User: How does this nanobody sit on its target, a DUF493 domain-containing protein from the Bacteroidota/Chlorobiota group?

Target: MNNIKSFKNTLDQEYNFPCEYSFKFIVKNDFKEDVISLLPKAKKNIKISKKGKYVSITLSSIMKNADEIVYIYDEAAKINSIISL

Starting design: EVQLLESGGGEVQPGGSLRLSCAASGFIFSRNSMSWYRQAPGKQREWVSTINGFGETKYAESVKGRFTISRDNAKNTLYLQMSSLRAEDTAVYYCAKILDDVEEEVDDVSGFFYWGQGTLVTVKP

Predicted complex (target, then binder):
Amino acid sequence: MNNIKSFKNTLDQEYNFPCEYSFKFIVKNDFKEDVISLLPKAKKNIKISKKGKYVSITLSSIMKNADEIVYIYDEAAKINSIISL
Amino acid sequence: EVQLLESGGGEVQPGGSLRLSCAASGFIFSRNSMSWYRQAPGKQREWVSTINGFGETKYAESVKGRFTISRDNAKNTLYLQMSSLRAEDTAVYYCAKILDDVEEEVDDVSGFFYWGQGTLVTVKP
Repeated sequence: MNNIKSFKNTLDQEYNFPCEYSFKFIVKNDFKEDVISLLPKAKKNIKISKKGKYVSITLSSIMKNADEIVYIYDEAAKINSIISL
Repeated sequence: EVQLLESGGGEVQPGGSLRLSCAASGFIFSRNSMSWYRQAPGKQREWVSTINGFGETKYAESVKGRFTISRDNAKNTLYLQMSSLRAEDTAVYYCAKILDDVEEEVDDVSGFFYWGQGTLVTVKP
């Protein structure tokens, strides 16, 4: 779609690949492992709300190019419980 | 400074349509996923829909087939087209962007986001 080219262009303007990129996701706690599995070797920062229902997951990893980043977002969108992509 | 300004709310009959807008500034809009939430009186804020920076969408089951989320990256604007509205859709609708860094302890899901002021949608019985 037109938005994917715009997104990749913004990434190419901001980053010199390969470089570290941080993905931020919000998901129901029961599905945090599905999100972690997107990048199993990534540096993880996980914050759980006090009620424990939702988690904020930041995955940081070296990305070779904008296409790899788009791929991870595409895979994340398939996770049923994810409420922030 | 992140700013999110919702508009387009109003009063509508059952089966009617409304289009909500959210003007965004203070961040690179096209890089960021954006969401709509809603909150009915006396209830918790409820996720409605999310769209990522390149247009992939997800919807809460209660709104699938009736609501369409979209974005215009050139105008830094998020939209929610609502159709076939029902009384249970009455709520304040909020535009939301995930926080850049969640450094502080949060009480609930609302602490993970920047929020707009909200726009009221009322579906009359």

Reply: CDR1 and CDR2 meet the target's helices around F7 and Y73, CDR2 also holds its tail, and CDR3 covers its strands around I26 and the K50 loop. All structures and outcomes here are computed, not measured. Numbering is sequential along each chain. Swapped residues are the binder's, and their contact partners are the target's. Each candidate is built on and compared with the reference, the best design so far.

User: In CDR1, R31 touches target T10, salt-bridges E14 and hydrogen-bonds Y15. Could R31L boost binding?

Reply: Yes, predicted binding rises greatly. Leucine nestles against F7, T10, L11 and E14, suggesting that covering this partly hydrophobic patch outweighs the lost polar bonds. R31L enters the reference.

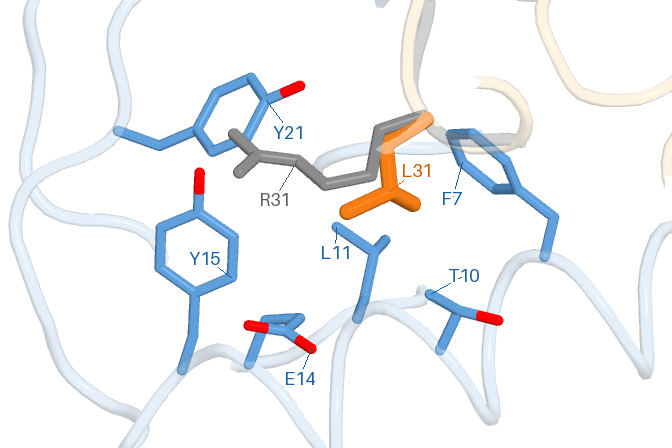
R31L, with the old side chain gray, the new one orange, and target residues including F7, L11 and E14 blue. These views use one predicted model apiece and draw its polar contacts as dashes; only those that persist from model to model count as bonds in the text.

User: Binder E56 meets target D74 and A77, while V106 touches S49 and bonds to K50's backbone. How would binding shift with E56R and V106D?

Reply: It is predicted not to shift. R56 replaces a like-charge encounter with a salt bridge to D74, but D106 only grazes K50. Gain and loss may cancel.

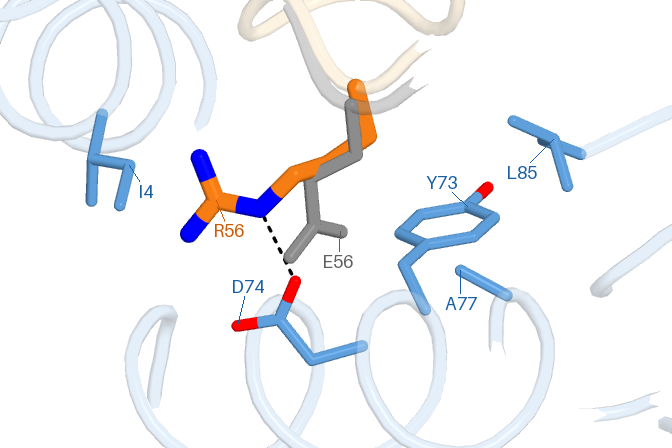
E56R near target D74 and A77.

User: Is F54L with E104Y predicted to strengthen or weaken binding? F54 contacts target N3, I4, F7, V70 and Y73; E104 brushes K47.

Reply: Neither; predicted binding stays about the same. Leucine keeps I4, F7 and V70, perhaps enough of this hydrophobic pocket, while Y104 finds no lasting partner.

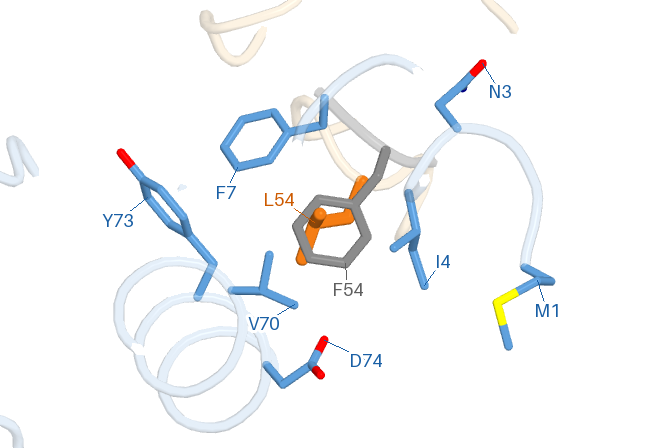
F54L among target I4, F7, V70 and Y73.

User: In CDR3, I98 rests on target K24 and I26; D107 salt-bridges K50 and bonds to the K50 and K51 backbones. Does the I98W, D107W candidate bind less well?

Reply: Yes, less well in the prediction. W98 adds F25, S56 and a hydrogen bond to S84, and W107 keeps the backbone bonds. Losing the salt bridge and some neighboring packing may outweigh those additions.

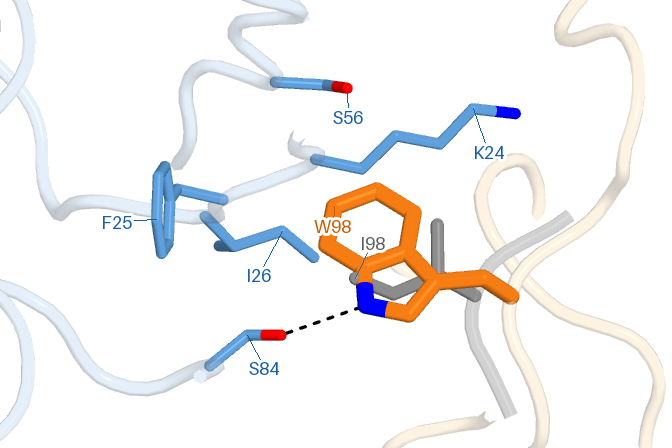
I98W beside target K24, F25, I26 and S84.

User: Binder F113 lies against target I26 and S84. I'm curious whether F113H, with D107W again replacing K50's partner, holds the target more firmly.

Reply: No, it is expected to hold far less firmly. No reliable pose emerges, so contacts cannot explain the drop.

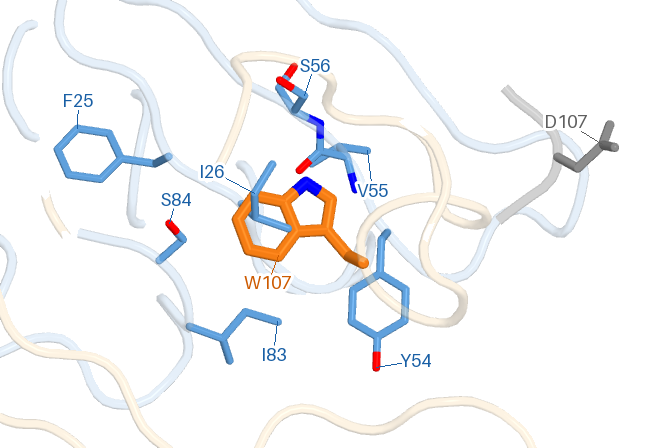
D107W overlaid on the reference pose, with target I26, Y54 and S56.

User: Binder L31 touches target F7, T10, L11 and E14; F112 spans I26, S49, Y54, V55 and S56. Up, down or flat for L31I with F112T?

Reply: Down, as modelled. I31 keeps most of leucine's partners, but T112 reaches only I26, and binder V106 lets go of the loop. Threonine is probably too small to cover the strands.

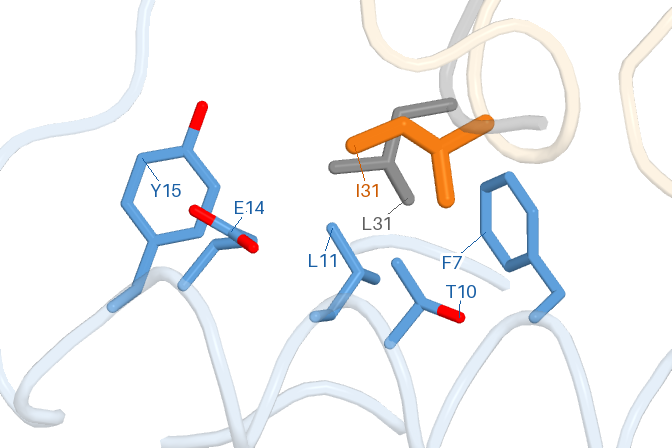
L31I against target F7, T10 and L11.

User: Could F54I with E56R boost binding? F54 occupies the pocket by target F7 and Y73, and E56 faces the like-charged D74.

Reply: Yes, predicted binding improves, and both swaps join the reference. I54 contacts I4, F7, V70, Y73 and D74, while R56 bridges to D74 and leans on A77. Compact packing and matched charge plausibly help, though neither swap is tested alone.

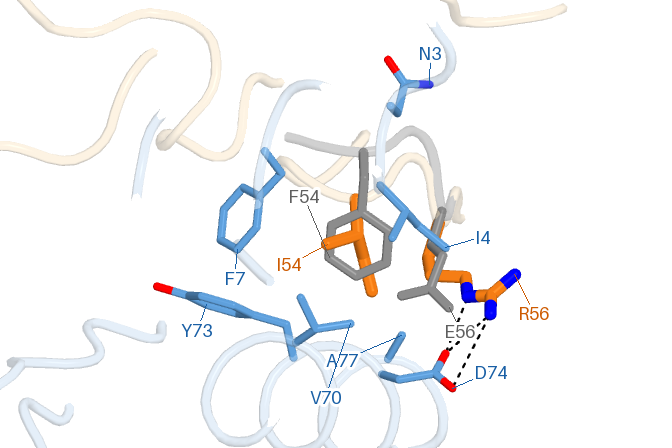
F54I and E56R with target F7, Y73, D74 and A77.

User: Binder S30 hydrogen-bonds target T10, and F113 touches I26 and S84. How would binding shift with S30V and F113L?

Reply: The prediction shows no real shift. V30 rests against T10 and L113 retains I26, so neither the hydroxyl nor the ring appears essential.

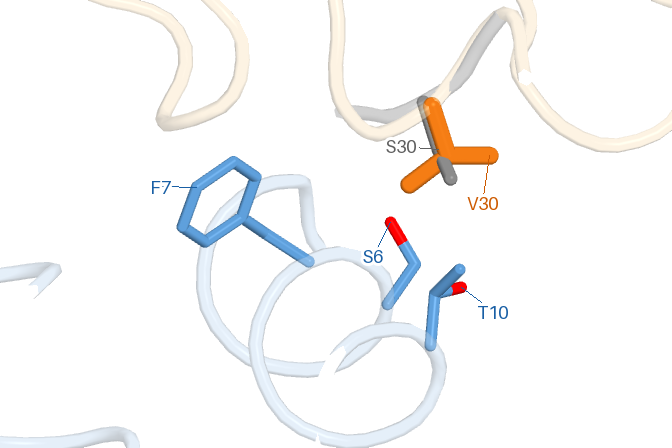
S30V near target S6, F7 and T10.

User: Binder D107 holds target K50 and K51, while D108 skims S49 and K51. Does D107W with D108M strengthen or weaken binding?

Reply: It is predicted to weaken it. W107 moves to K47 and S56, and M108 makes only glancing contact. Giving up the charge pair with K50 is a likely cost.

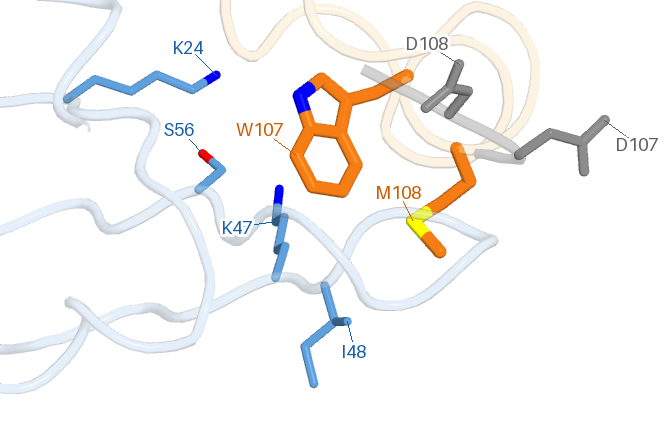
D107W and D108M near target K47 and S56, with the old binder overlaid on the new pose.

User: Binder S30 bonds to target T10, and L31 covers F7, T10 and L11. Does the S30Y, L31W candidate bind less well?

Reply: Yes, predicted binding is far weaker. Y30 touches T10 without the hydrogen bond, and W31 leaves F7, lying on L11, E14 and Y15. The pair may be too bulky for this helix face.

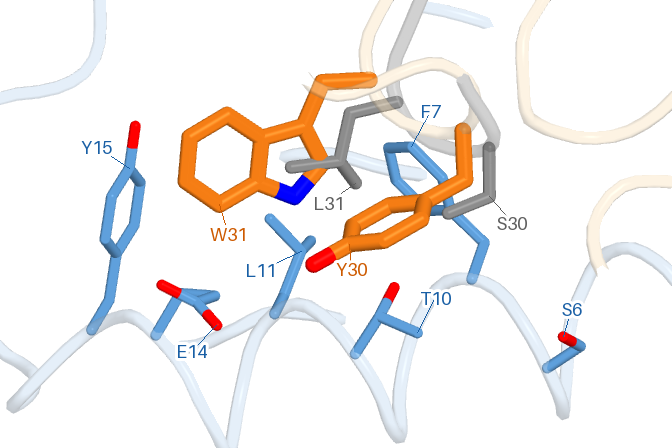
S30Y and L31W along target F7, T10, L11 and Y15.

User: I54 fills the target's helical pocket, and F112 spans its strands. I wonder whether I54W with F112Y grips more firmly.

Reply: No, less firmly in the model. W54 trades D74 for N3, and Y112 keeps only I26 and Y54. The added hydroxyl may fit poorly, though either swap could be responsible.

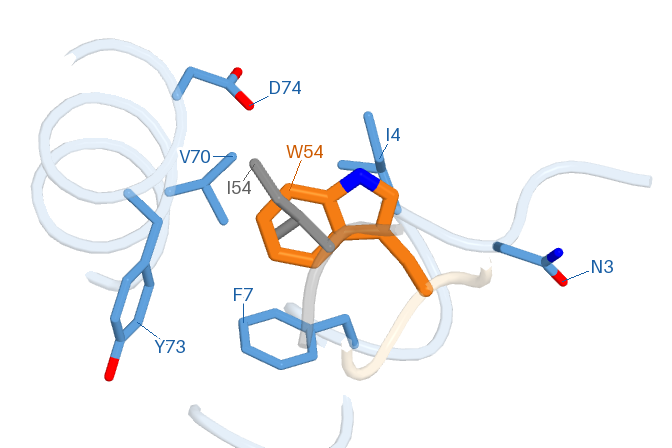
I54W among target N3, I4, F7 and Y73.

User: Binder I54 and R56 both contact target D74, the latter through a salt bridge. Up, down or flat for I54L with R56K?

Reply: Predicted binding goes down. L54 stays in the pocket and K56 touches A77, but both lose D74. Positive charge alone seems insufficient; arginine's reach may matter.

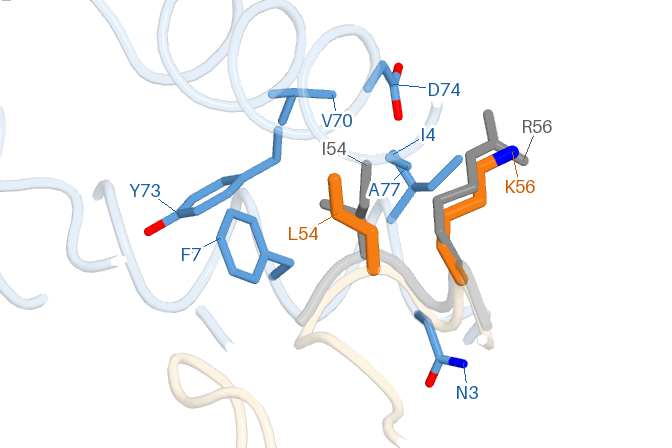
I54L and R56K near target Y73, D74 and A77.

User: Binder L31 covers target F7, T10 and L11, and I98 meets K24 and I26. Could L31S with I98D boost binding?

Reply: No, computed binding falls sharply, with no trustworthy pose to inspect. Making two hydrophobic contact residues polar is a plausible cause.

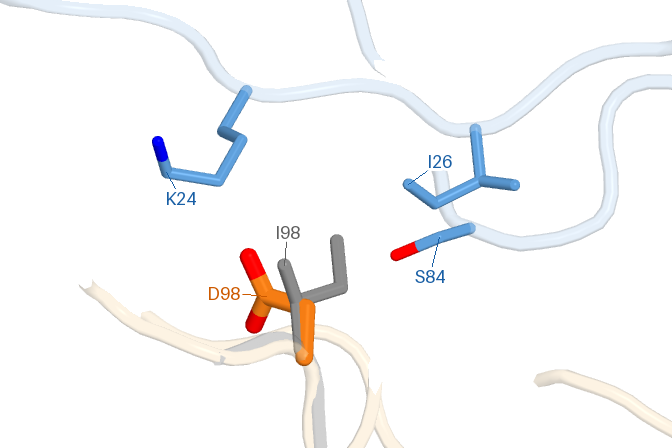
I98D overlaid on the reference pose, beside target K24, I26 and S84.

User: How would binding shift with I54L, in the pocket by target F7 and D74, plus F112T, at the contact around I26 and Y54?

Reply: It is expected to weaken greatly. L54 loses D74, T112 has no stable partner, and binder D107 loses its bridge to K50. This again suggests that the phenylalanine anchors CDR3.

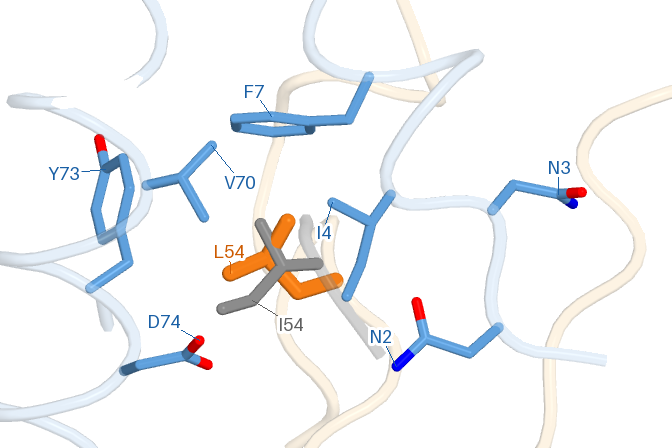
I54L among target I4, F7, Y73 and D74.

User: Binder G53 hardly reaches target N3 and F7, and E104 now salt-bridges K47. Does G53L with E104G strengthen or weaken binding?

Reply: It is predicted to weaken it. L53 gains packing against F7 and Y73, but the K47 bridge and several contacts with target I83 disappear, which probably costs more.

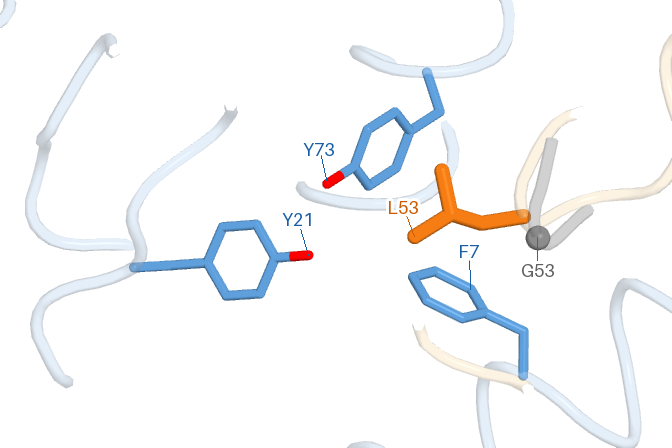
G53L beside target F7, Y21 and Y73.

User: G53 brushes target N3 and F7, while D107 holds K50 and K51. Does the G53P, D107E candidate bind less well?

Reply: No, it is predicted to bind better, and becomes the reference. P53 presses against F7 and Y73, E107 preserves both loop bonds, and binder N52 gains a hydrogen bond to Y73's backbone. Proline may fill space while stiffening CDR2, but the swaps' shares cannot be separated.

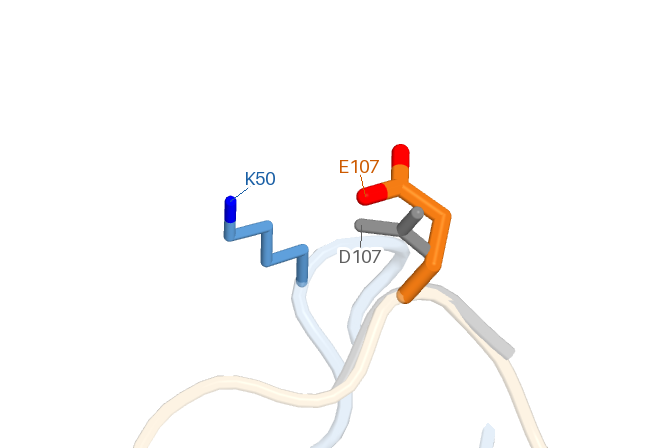
D107E next to target K50.

User: Binder P53 touches target F7 and Y73, and I98 touches K24, I26 and S84. I'm curious whether P53F with I98D holds more firmly.

Reply: No, far less firmly by prediction. F53 keeps proline's partners, but D98 scarcely meets K24 and I26, and binder N52 loses its bond to Y73. A carboxylate probably suits the hydrophobic I26 poorly, even with lysine nearby.

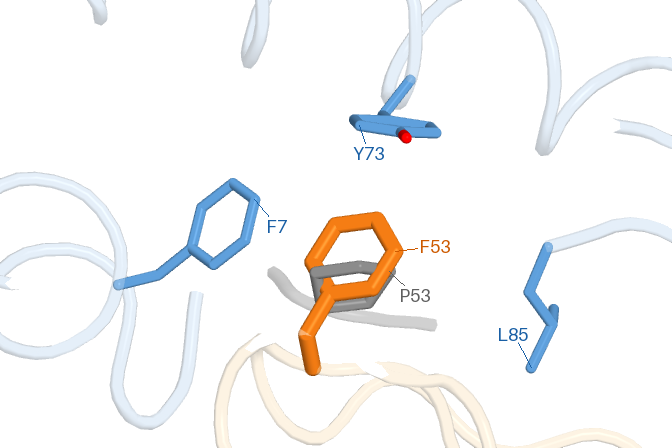
P53F near target F7, Y73 and L85.

User: Binder D108 only skims target S49 and K51. Up, down or flat for D108G?

Reply: Flat, as computed. Glycine still brushes S49, and although neighboring bonds to K50 and K51 drop out, this peripheral side chain seems dispensable.

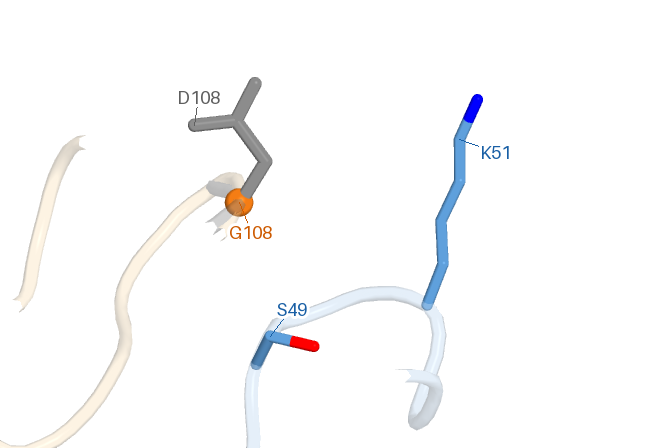
D108G beside target S49 and K51.

User: Binder N52 bonds to target Y73's backbone and rests on L85. Could N52Y boost binding?

Reply: No, predicted binding drops steeply. Tyrosine touches Y73, A76 and A77 but gives up the hydrogen bond and L85. The site apparently suits a small polar side chain.

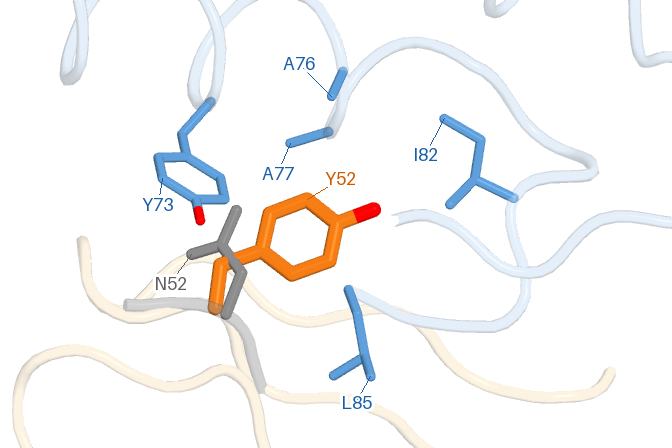
N52Y among target Y73, A76, A77 and L85.

User: Which design comes out best overall?

Reply: The one carrying R31L, G53P, F54I, E56R and D107E. It is predicted to bind far better than the start, with a confidently modelled interface.

Final design: EVQLLESGGGEVQPGGSLRLSCAASGFIFSLNSMSWYRQAPGKQREWVSTINPIGRTKYAESVKGRFTISRDNAKNTLYLQMSSLRAEDTAVYYCAKILDDVEEEVEDVSGFFYWGQGTLVTVKP

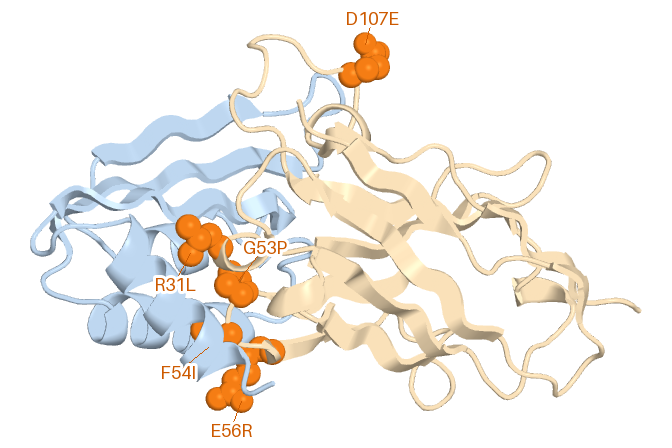
The final complex, with the target pale blue, the binder pale orange and the changed side chains as orange spheres.

User: What does this target want from a binder?

Reply: The predictions favor compact hydrophobic side chains around target F7: leucine at binder position 31, the one gain traced to a single swap, with proline at 53 and isoleucine at 54. Beside them, they favor a small hydrogen-bonding asparagine at 52 and arginine at 56 to reach target D74. In CDR3, they favor I98 and F112 covering target I26, and an acidic residue at 107 facing K50. Binder positions 30, 108 and 113 tolerate some change.

They disfavor tyrosine at 52 and, on the evidence of paired swaps, tryptophan at 31, 54, 98 or 107, aspartate at 98, and threonine or tyrosine at 112. Extra bulk tends to fare poorly when it displaces an existing hydrogen bond or salt bridge.